The target is FecA, a bacterial outer-membrane transporter of iron dicitrate. The binding site centres on the C-terminal strand of this sequence: MARGETRHQGIETSVNYALEGLNPALAGYDVYATYAFVDATIREDGPNKGNRVPFSSKHKGTMGVSYTEGPWKLNLDSSFQSDQFADNANTAAQSADGSTGKIPGYMLFSTRANYDFGPQLSDLNVAVGMKNIFNRQYYTRSFDDNNRGKYVGEPRTVYVQTSVAF

The starting design is an 84-residue minibinder: PRIEIEQRQDLNQRSPDDPDRPLRVLNVTIHKDGKTYNYSADRNDPDSLERLRDELQEVLADYPGLDFELDLETGFIFLALTRQ

A model of the two together, with the target as the first chain:
Amino acid sequence: MARGETRHQGIETSVNYALEGLNPALAGYDVYATYAFVDATIREDGPNKGNRVPFSSKHKGTMGVSYTEGPWKLNLDSSFQSDQFADNANTAAQSADGSTGKIPGYMLFSTRANYDFGPQLSDLNVAVGMKNIFNRQYYTRSFDDNNRGKYVGEPRTVYVQTSVAF
Amino acid sequence: PRIEIEQRQDLNQRSPDDPDRPLRVLNVTIHKDGKTYNYSADRNDPDSLERLRDELQEVLADYPGLDFELDLETGFIFLALTRQ
């Protein structure tokens, strides 16, 4: 549990690109992505030196594509996070309460459709979407010995959204 | 200055205290004067909806041409411009 000297190194990047730039027939398609890399290691002398700092995913990111045509905008995207450890020893097997061991990474997919009614209707926009399309069970982190162990991620969620501006 | 009103409903969650009852969360976001205000209510709880209505009446008071009604039974928000 105790942490001493650690080393953190990383990069972050993002891109957004209209595919029309590659081929005019792809007008309306945009691709987007973000990526973060963090290499966090324990440097304090002892049995855990060189292990990964707990609760630090090495890889995180998002990626997606959108298509815009007239009043419609459609999105399909994903977010992901690599595994992490709950403990300084980097225990391989996850304990039942999540207080030690590996917390698995995950990759989630989401989709959304928007319709923009335009300024004559006060920029009314209606959207329907779904998060976690494949209903993956996942955990965002874990902590402590109070048996609250695992933070459960959101299940597949269908939503409707509307907005107006004046 | 412009005001933007956004509402979102998550449609498939269950209430933690009654698994046979859908949890119908209504989220409302208002962008006004460079600030963002976030509200949420349980559409199955009239006291929660009444609190949301009161909050919205207060934040929207500056726009006299804009009327709204929150139906306390369904949780639907109806917006109308009265100046036309």
């Amino acid at each position: 549990m105790a942490r001493g000297e650690t080393r953190h190194q990383g990069i972050e990047t993002s891109v957004n690109y209209a595919l029309e730039g590659l081929n005019p027939a792809l007008a309306g398609y945009d691709v987007y992505a973000t990526y973060a890399f963090v290499d966090a290691t324990i440097r304090e002398d002892g049995p855990n030196k060189g292990n990964r700092v707990p609760f630090s995913s090495k890889h995180k990111g998002t990626m997606g594509v959108s298509y815009t045509e007239g009043p419609w905008k459609l999105n399909l995207d994903s977010s992901f996070q690599s595994d992490q450890f709950a403990d300084n020893a980097n225990t391989a097997a996850q304990s039942a309460d999540g207080s030690t061991g590996k917390i698995p990474g995950y990759m989630l997919f989401s989709t959304r459709a928007n319709y923009d009614f335009g300024p004559q209707l006060s920029d009314l926009n209606v959207a329907v979407g779904m998060k976690n399309i494949f209903n993956r069970q996942y955990y965002t982190r874990s902590f402590d010995d109070n048996n609250r162990g695992k933070y459960v991620g959101e299940p597949r969620t269908v939503y409707v959204q509307t907005s107006v501006a004046f | 200055p412009r005001i933007e009103i956004e509402q979102r409903q998550d449609l498939n969650q269950r209430s933690p205290d009654d698994p046979d009852r859908p949890l119908r969360v209504l989220n409302v976001t208002i962008h006004k004067d460079g600030k963002t205000y976030n509200y949420s209510a349980d559409r199955n709880d009239p006291d929660s909806l009444e609190r949301l209505r009161d909050e919205l009446q207060e934040v929207l008071a500056d726009y006299p041409g804009l009327d709204f009604e929150l139906d306390l039974e369904t949780g639907f928000i109806f917006l109308a411009l009265t100046r036309q």

Its first strand pairs with the target's, with binder residues 3, 5, 7, 9 and 11 making backbone hydrogen bonds to target Phe166, Val164, Thr162, Val160 and Val158, respectively. All mutations are in the binder, and all residues numbered above 84 belong to the target. Both the complex structures and the effects on binding are computed, not measured.

What happens with p.Ile3Ser, near the start of the pairing strand? Predicted affinity is far lower. Ile3 bonds to the backbone of target Phe166 and rests against that residue, whereas the serine candidate cannot be placed reliably. A small polar side chain probably cannot replace this hydrophobic anchor.

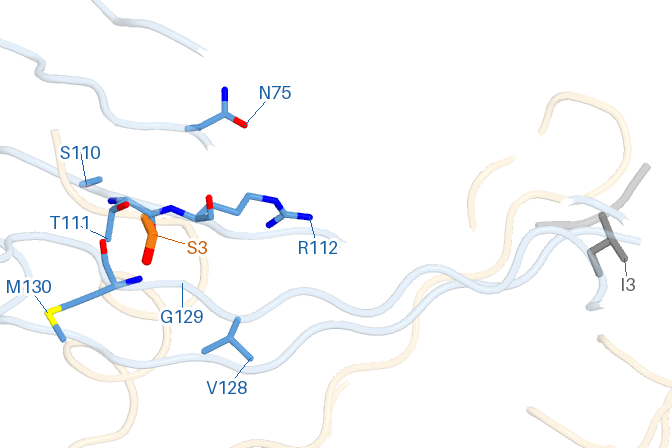
Binder p.Ile3Ser is overlaid on the earlier pose, with the old side chain gray, the new one orange, and target residues including Arg112 and Met130 blue. Dashes in these pictures mark polar contacts in a single prediction; the description keeps to bonds found in a majority of the models.

How does p.Leu79Ile fare in the binder's fifth strand? Predicted affinity is essentially unchanged, and leucine stays. Leu79 only grazes target Val164, while isoleucine lies against Phe166, a hydrophobic contact that brings no evident gain.

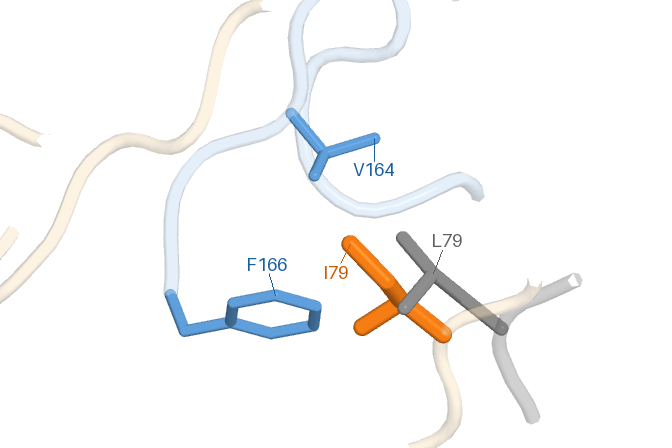
Binder p.Leu79Ile is shown with target Val164 and Phe166.

What does p.Gln9Leu do in the pairing strand? The predicted effect is neutral, so it is not kept. The backbone bond to target Val160 persists, though binder Glu6 loses its contacts with Gln161, and Asn12 its bond to the Arg156 backbone.

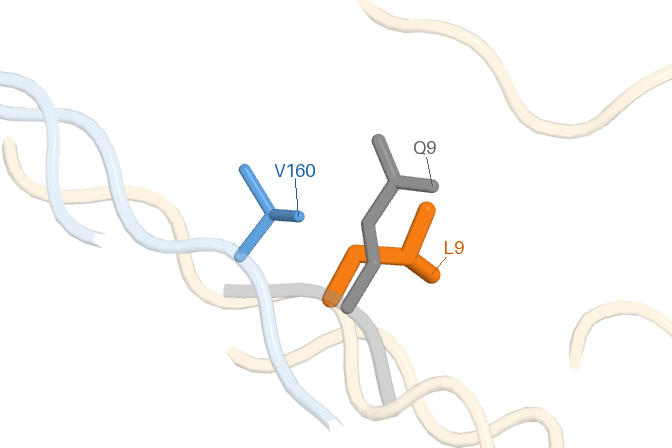
Binder p.Gln9Leu is shown with target Val160.

What follows from p.Gln7Ser, midway along that strand? It is predicted to strengthen binding, giving the best design so far. The backbone bond to target Thr162 remains, and binder Arg2 stops touching Phe166. These contacts do not explain the gain.

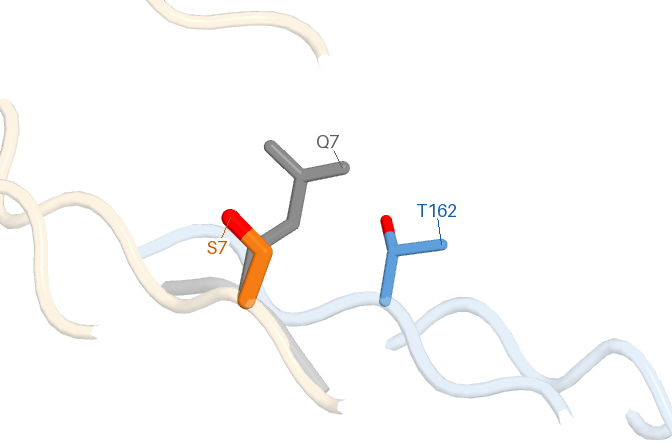
Binder p.Gln7Ser appears beside target Thr162.

And p.Arg8Ile, next door? The candidate underperforms in silico and is dropped. Arg8 lies against target Tyr159 and Gln161, despite the like charge of nearby Lys131. Isoleucine keeps only Gln161 and the pose shifts, suggesting that reach matters more than relieving repulsion.

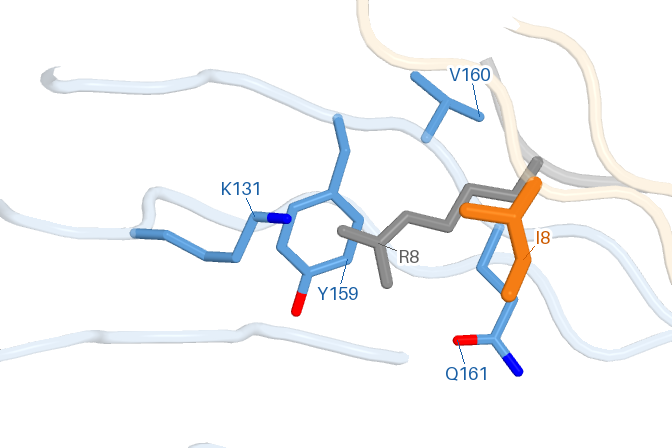
Binder p.Arg8Ile is shown with target Lys131, Tyr159 and Gln161.

How do p.Gln13Glu, in a loop, and p.Glu55Gln, in the helix, perform together? Predicted affinity is higher, and both carry forward. Gln13 merely brushes target Thr157, but Glu13 forms a salt bridge with Arg156. The pose shifts, and binder Asn12 gains a hydrogen bond to Thr157. Position 55 makes no lasting contact, so the charge pair is the likelier cause, though it is not tested alone.

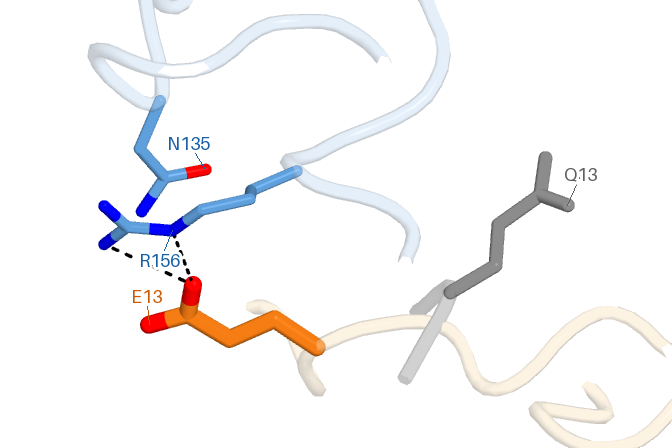
Binder p.Gln13Glu appears with target Asn135 and Arg156, the old binder overlaid on the new pose.

What about p.Arg8Asn with the loop mutation p.Arg21Pro? The predicted effect is strongly negative, and neither stays. Asn8 keeps target Gln161 but loses Tyr159, and Pro21 gives up faint contacts with Val152, Glu154 and Pro155. Binder Leu11 now meets Tyr159 and Pro22 meets Pro155, evidently without compensating. Either mutation could be responsible.

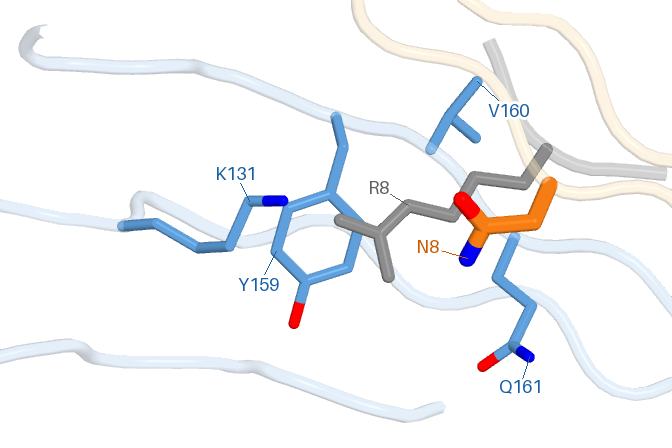
Binder p.Arg8Asn is shown with target Lys131, Tyr159 and Gln161.

What comes of p.Ile5Tyr with p.Leu11Met in the pairing strand? They are predicted to diminish binding and are discarded. Both backbone bonds survive, and Tyr5 adds packing against target Val164. Binder Leu81 moves from Phe166 to Val164, while Pro1 meets Phe166. That rearrangement may be costly, but the two mutations cannot be separated.

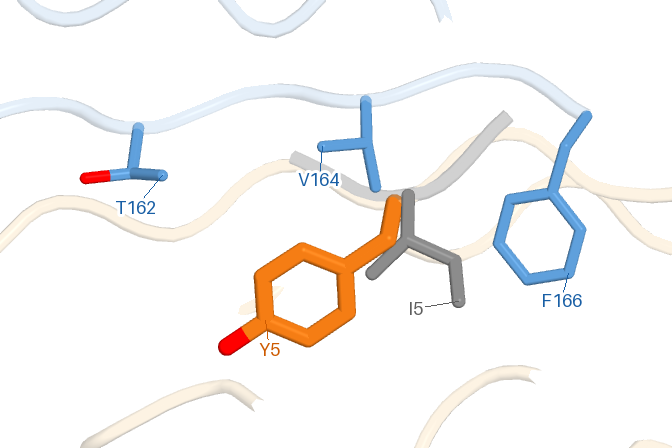
Binder p.Ile5Tyr appears with target Thr162, Val164 and Phe166.

How does p.Leu11Phe compare? It outperforms the best design so far in silico and replaces it. Phe11 keeps the backbone bond to target Val158 and adds packing there, as suits a large ring beside a nonpolar residue. Binder Asn12 loses its packing against Thr157, but the loop settles in, with Asp17 and Asp18 against Val152 and Arg21 against Pro155. The benefit may therefore be partly indirect.

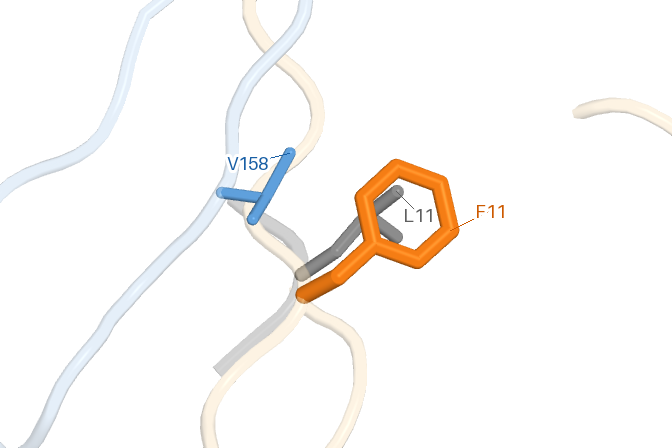
Binder p.Leu11Phe appears beside target Val158.

What if p.Glu4Val accompanies the reversal p.Phe11Leu? Predicted affinity is lower, so Glu4 and Phe11 stay. The new residues still touch target Ala165 and Val158, respectively, but binder Glu13 loses its backbone bond, packing and salt bridge with Arg156. That loss plausibly explains the decline, whichever mutation causes it.

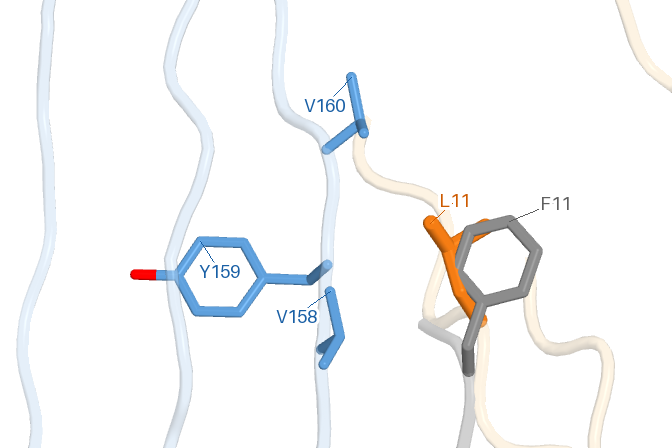
Binder p.Phe11Leu is shown with target Val158, Tyr159 and Val160.

What results from combining p.Arg2Tyr, p.Arg8Glu and p.Arg21Glu? The set is predicted to weaken binding greatly and is rejected. Glu8 keeps its packing, forms a salt bridge with target Lys131 and hydrogen-bonds to Gln161. However, Tyr2 trades the Asp123 salt bridge for contact with Ala165, and Glu21 lets go of Val152, Glu154 and Pro155. Binder Asp17 and Asp18 also lose contacts. These losses probably outweigh the new charge pair.

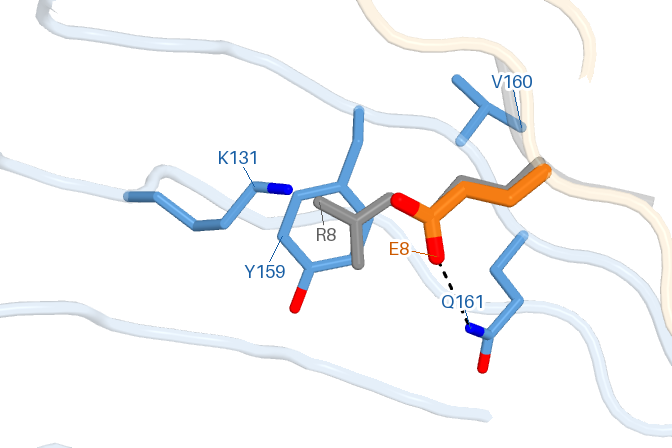
Binder p.Arg8Glu appears with target Lys131, Tyr159 and Gln161.

How does p.Phe11His fare with p.Leu81Ala in the fifth strand? Predicted affinity is much lower, and both are dropped. Ala81 still touches target Phe166, and His11 touches Val158 but loses its backbone bond. The pairing slips by two residues, so binder Pro1 bonds to Phe166 and Ile3 to Val164. One or both of the original hydrophobic side chains may help hold the register.

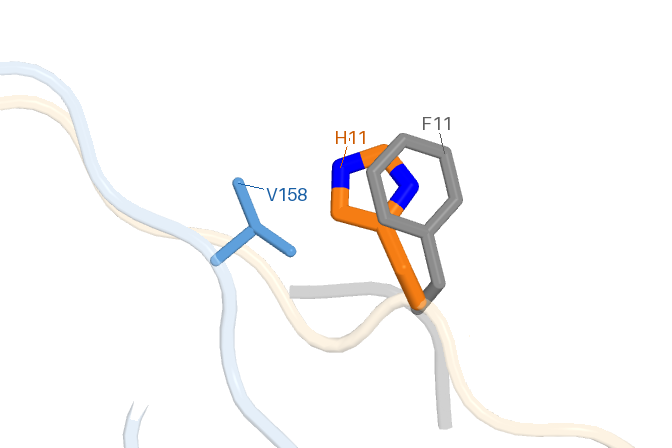
Binder p.Phe11His appears with target Val158, the old binder overlaid on the new pose.

What does p.Asp10Phe do in the pairing strand? The predicted effect is negative, so aspartate remains. The ring keeps contact with target Thr157 and adds Tyr159. Binder Arg8 gains a hydrogen bond to Gln161 and exchanges one positive neighbour, Lys131, for another, Arg112. The contacts give no clear reason for the decline.

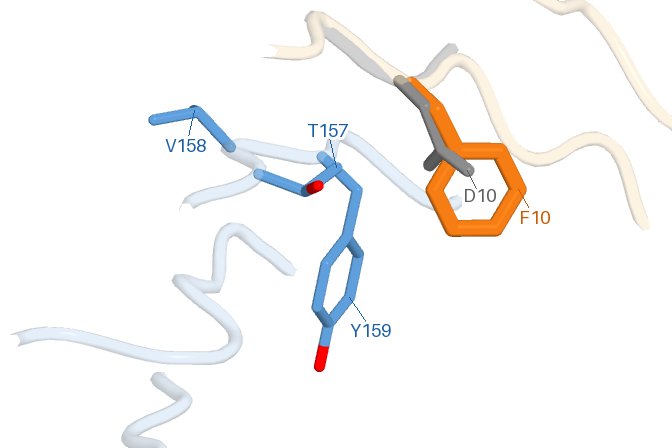
Binder p.Asp10Phe is shown with target Thr157, Val158 and Tyr159.

How does p.Arg8Ile behave now that Phe11 and Glu13 are present? It underperforms severely in silico and is again discarded. Contact with target Tyr159 disappears as before, binder Asp17 and Asp18 leave Val152, and Asp10 approaches the like-charged Glu154. A short, branched side chain again seems ill suited here.

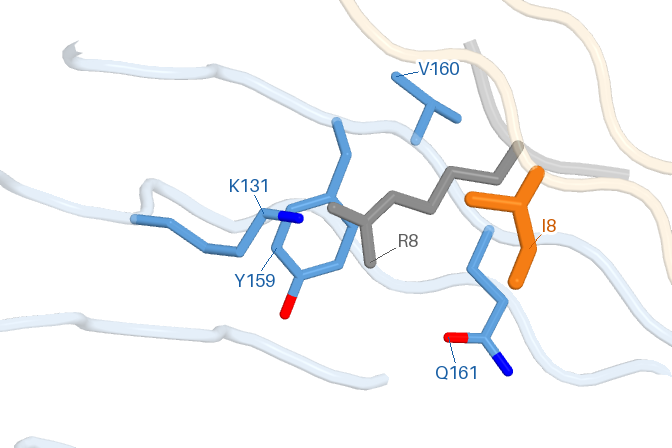
Binder p.Arg8Ile appears with target Lys131, Tyr159 and Gln161.

What happens with p.Arg8Glu, p.Gln9Phe and p.Phe11Arg together? They are predicted to diminish binding sharply, and none is kept. The strand slips by two residues, with Phe9 taking over target Val158 and Arg11 left without a stable partner. Glu8 pairs with Lys131 but sits near the negative Glu154. The slip suggests that Val158 prefers a hydrophobic neighbour.

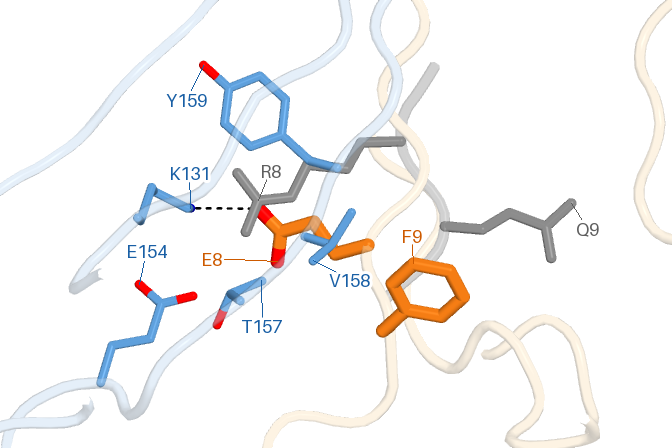
Binder p.Arg8Glu and p.Gln9Phe appear with target Lys131, Glu154 and Val158, the old binder overlaid on the new pose.

What about the charge reversal p.Glu6Arg? Predicted affinity is about the same, and glutamate stays. Arginine loses the hydrogen bond to target Gln161 but still lies against Gln161 and Ser163, while binder Arg8 nears Arg112. This strand position appears to tolerate either charge.

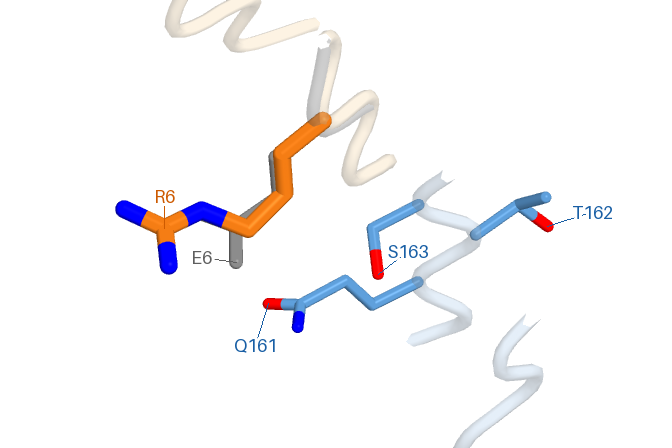
Binder p.Glu6Arg is shown with target Gln161, Thr162 and Ser163.

How do p.Arg8Lys, p.Gln9Phe and p.Asn12Lys perform together? They are predicted to boost binding, and all are kept. Lys8 preserves packing against target Tyr159 and Gln161 without crowding Lys131, and Phe9 keeps the backbone bond to Val160. Lys12 replaces a hydrogen bond to Thr157 with packing and forms a salt bridge with Glu154. Binder Arg21 also pairs with Glu154 and bonds to the Gly153 backbone. Better charge matching is a plausible cause, though no mutation is isolated.

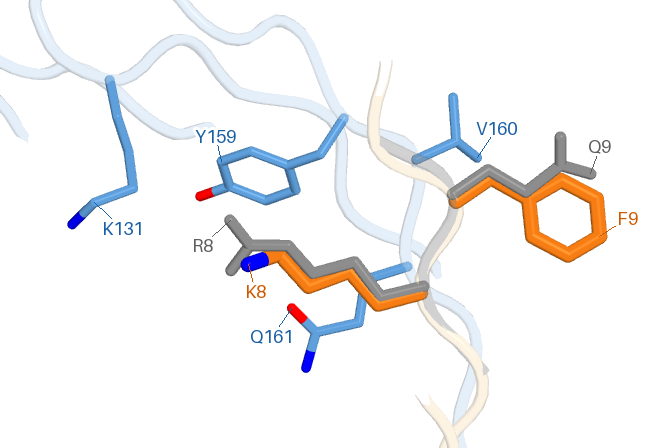
Binder p.Arg8Lys and p.Gln9Phe appear with target Lys131, Tyr159, Val160 and Gln161.

The best design overall carries p.Gln7Ser, p.Arg8Lys, p.Gln9Phe, p.Leu11Phe, p.Asn12Lys, p.Gln13Glu and p.Glu55Gln. Its interface is confidently modelled, and its predicted affinity is far higher than the starting design's. Its sequence is: PRIEIESKFDFKERSPDDPDRPLRVLNVTIHKDGKTYNYSADRNDPDSLERLRDQLQEVLADYPGLDFELDLETGFIFLALTRQ

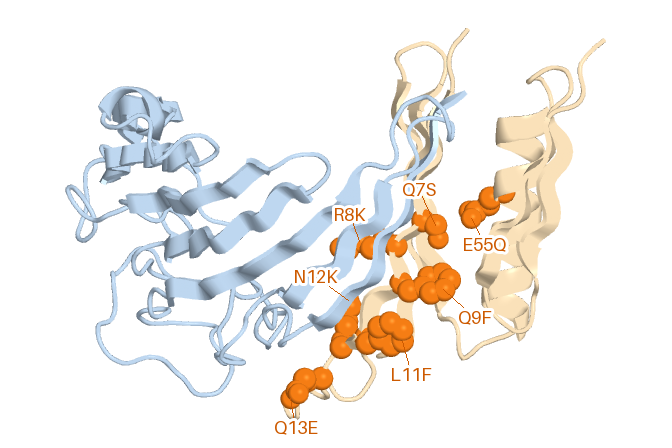
The final complex shows the target in pale blue and the binder in pale orange, with side chains that differ from the start as orange spheres.

Against this target, the predictions favor a binder strand paired in register from target Val158 to Phe166, with isoleucine at binder position 3, serine at 7 and phenylalanine at 11. Binder Leu79 and Leu81 add hydrophobic cover for Phe166. Position 8 does best with a long lysine or arginine reaching target Tyr159, while 6 and 9 are more tolerant. Around the strand, the favored design pairs binder Arg2 with target Asp123, Glu13 with Arg156, and Lys12 and Arg21 with Glu154. The predictions argue against a small polar residue at 3, a short side chain at 8, phenylalanine at 10, and combinations that put a polar residue at 11 or pull the binder's loop away from target Val152 through Arg156.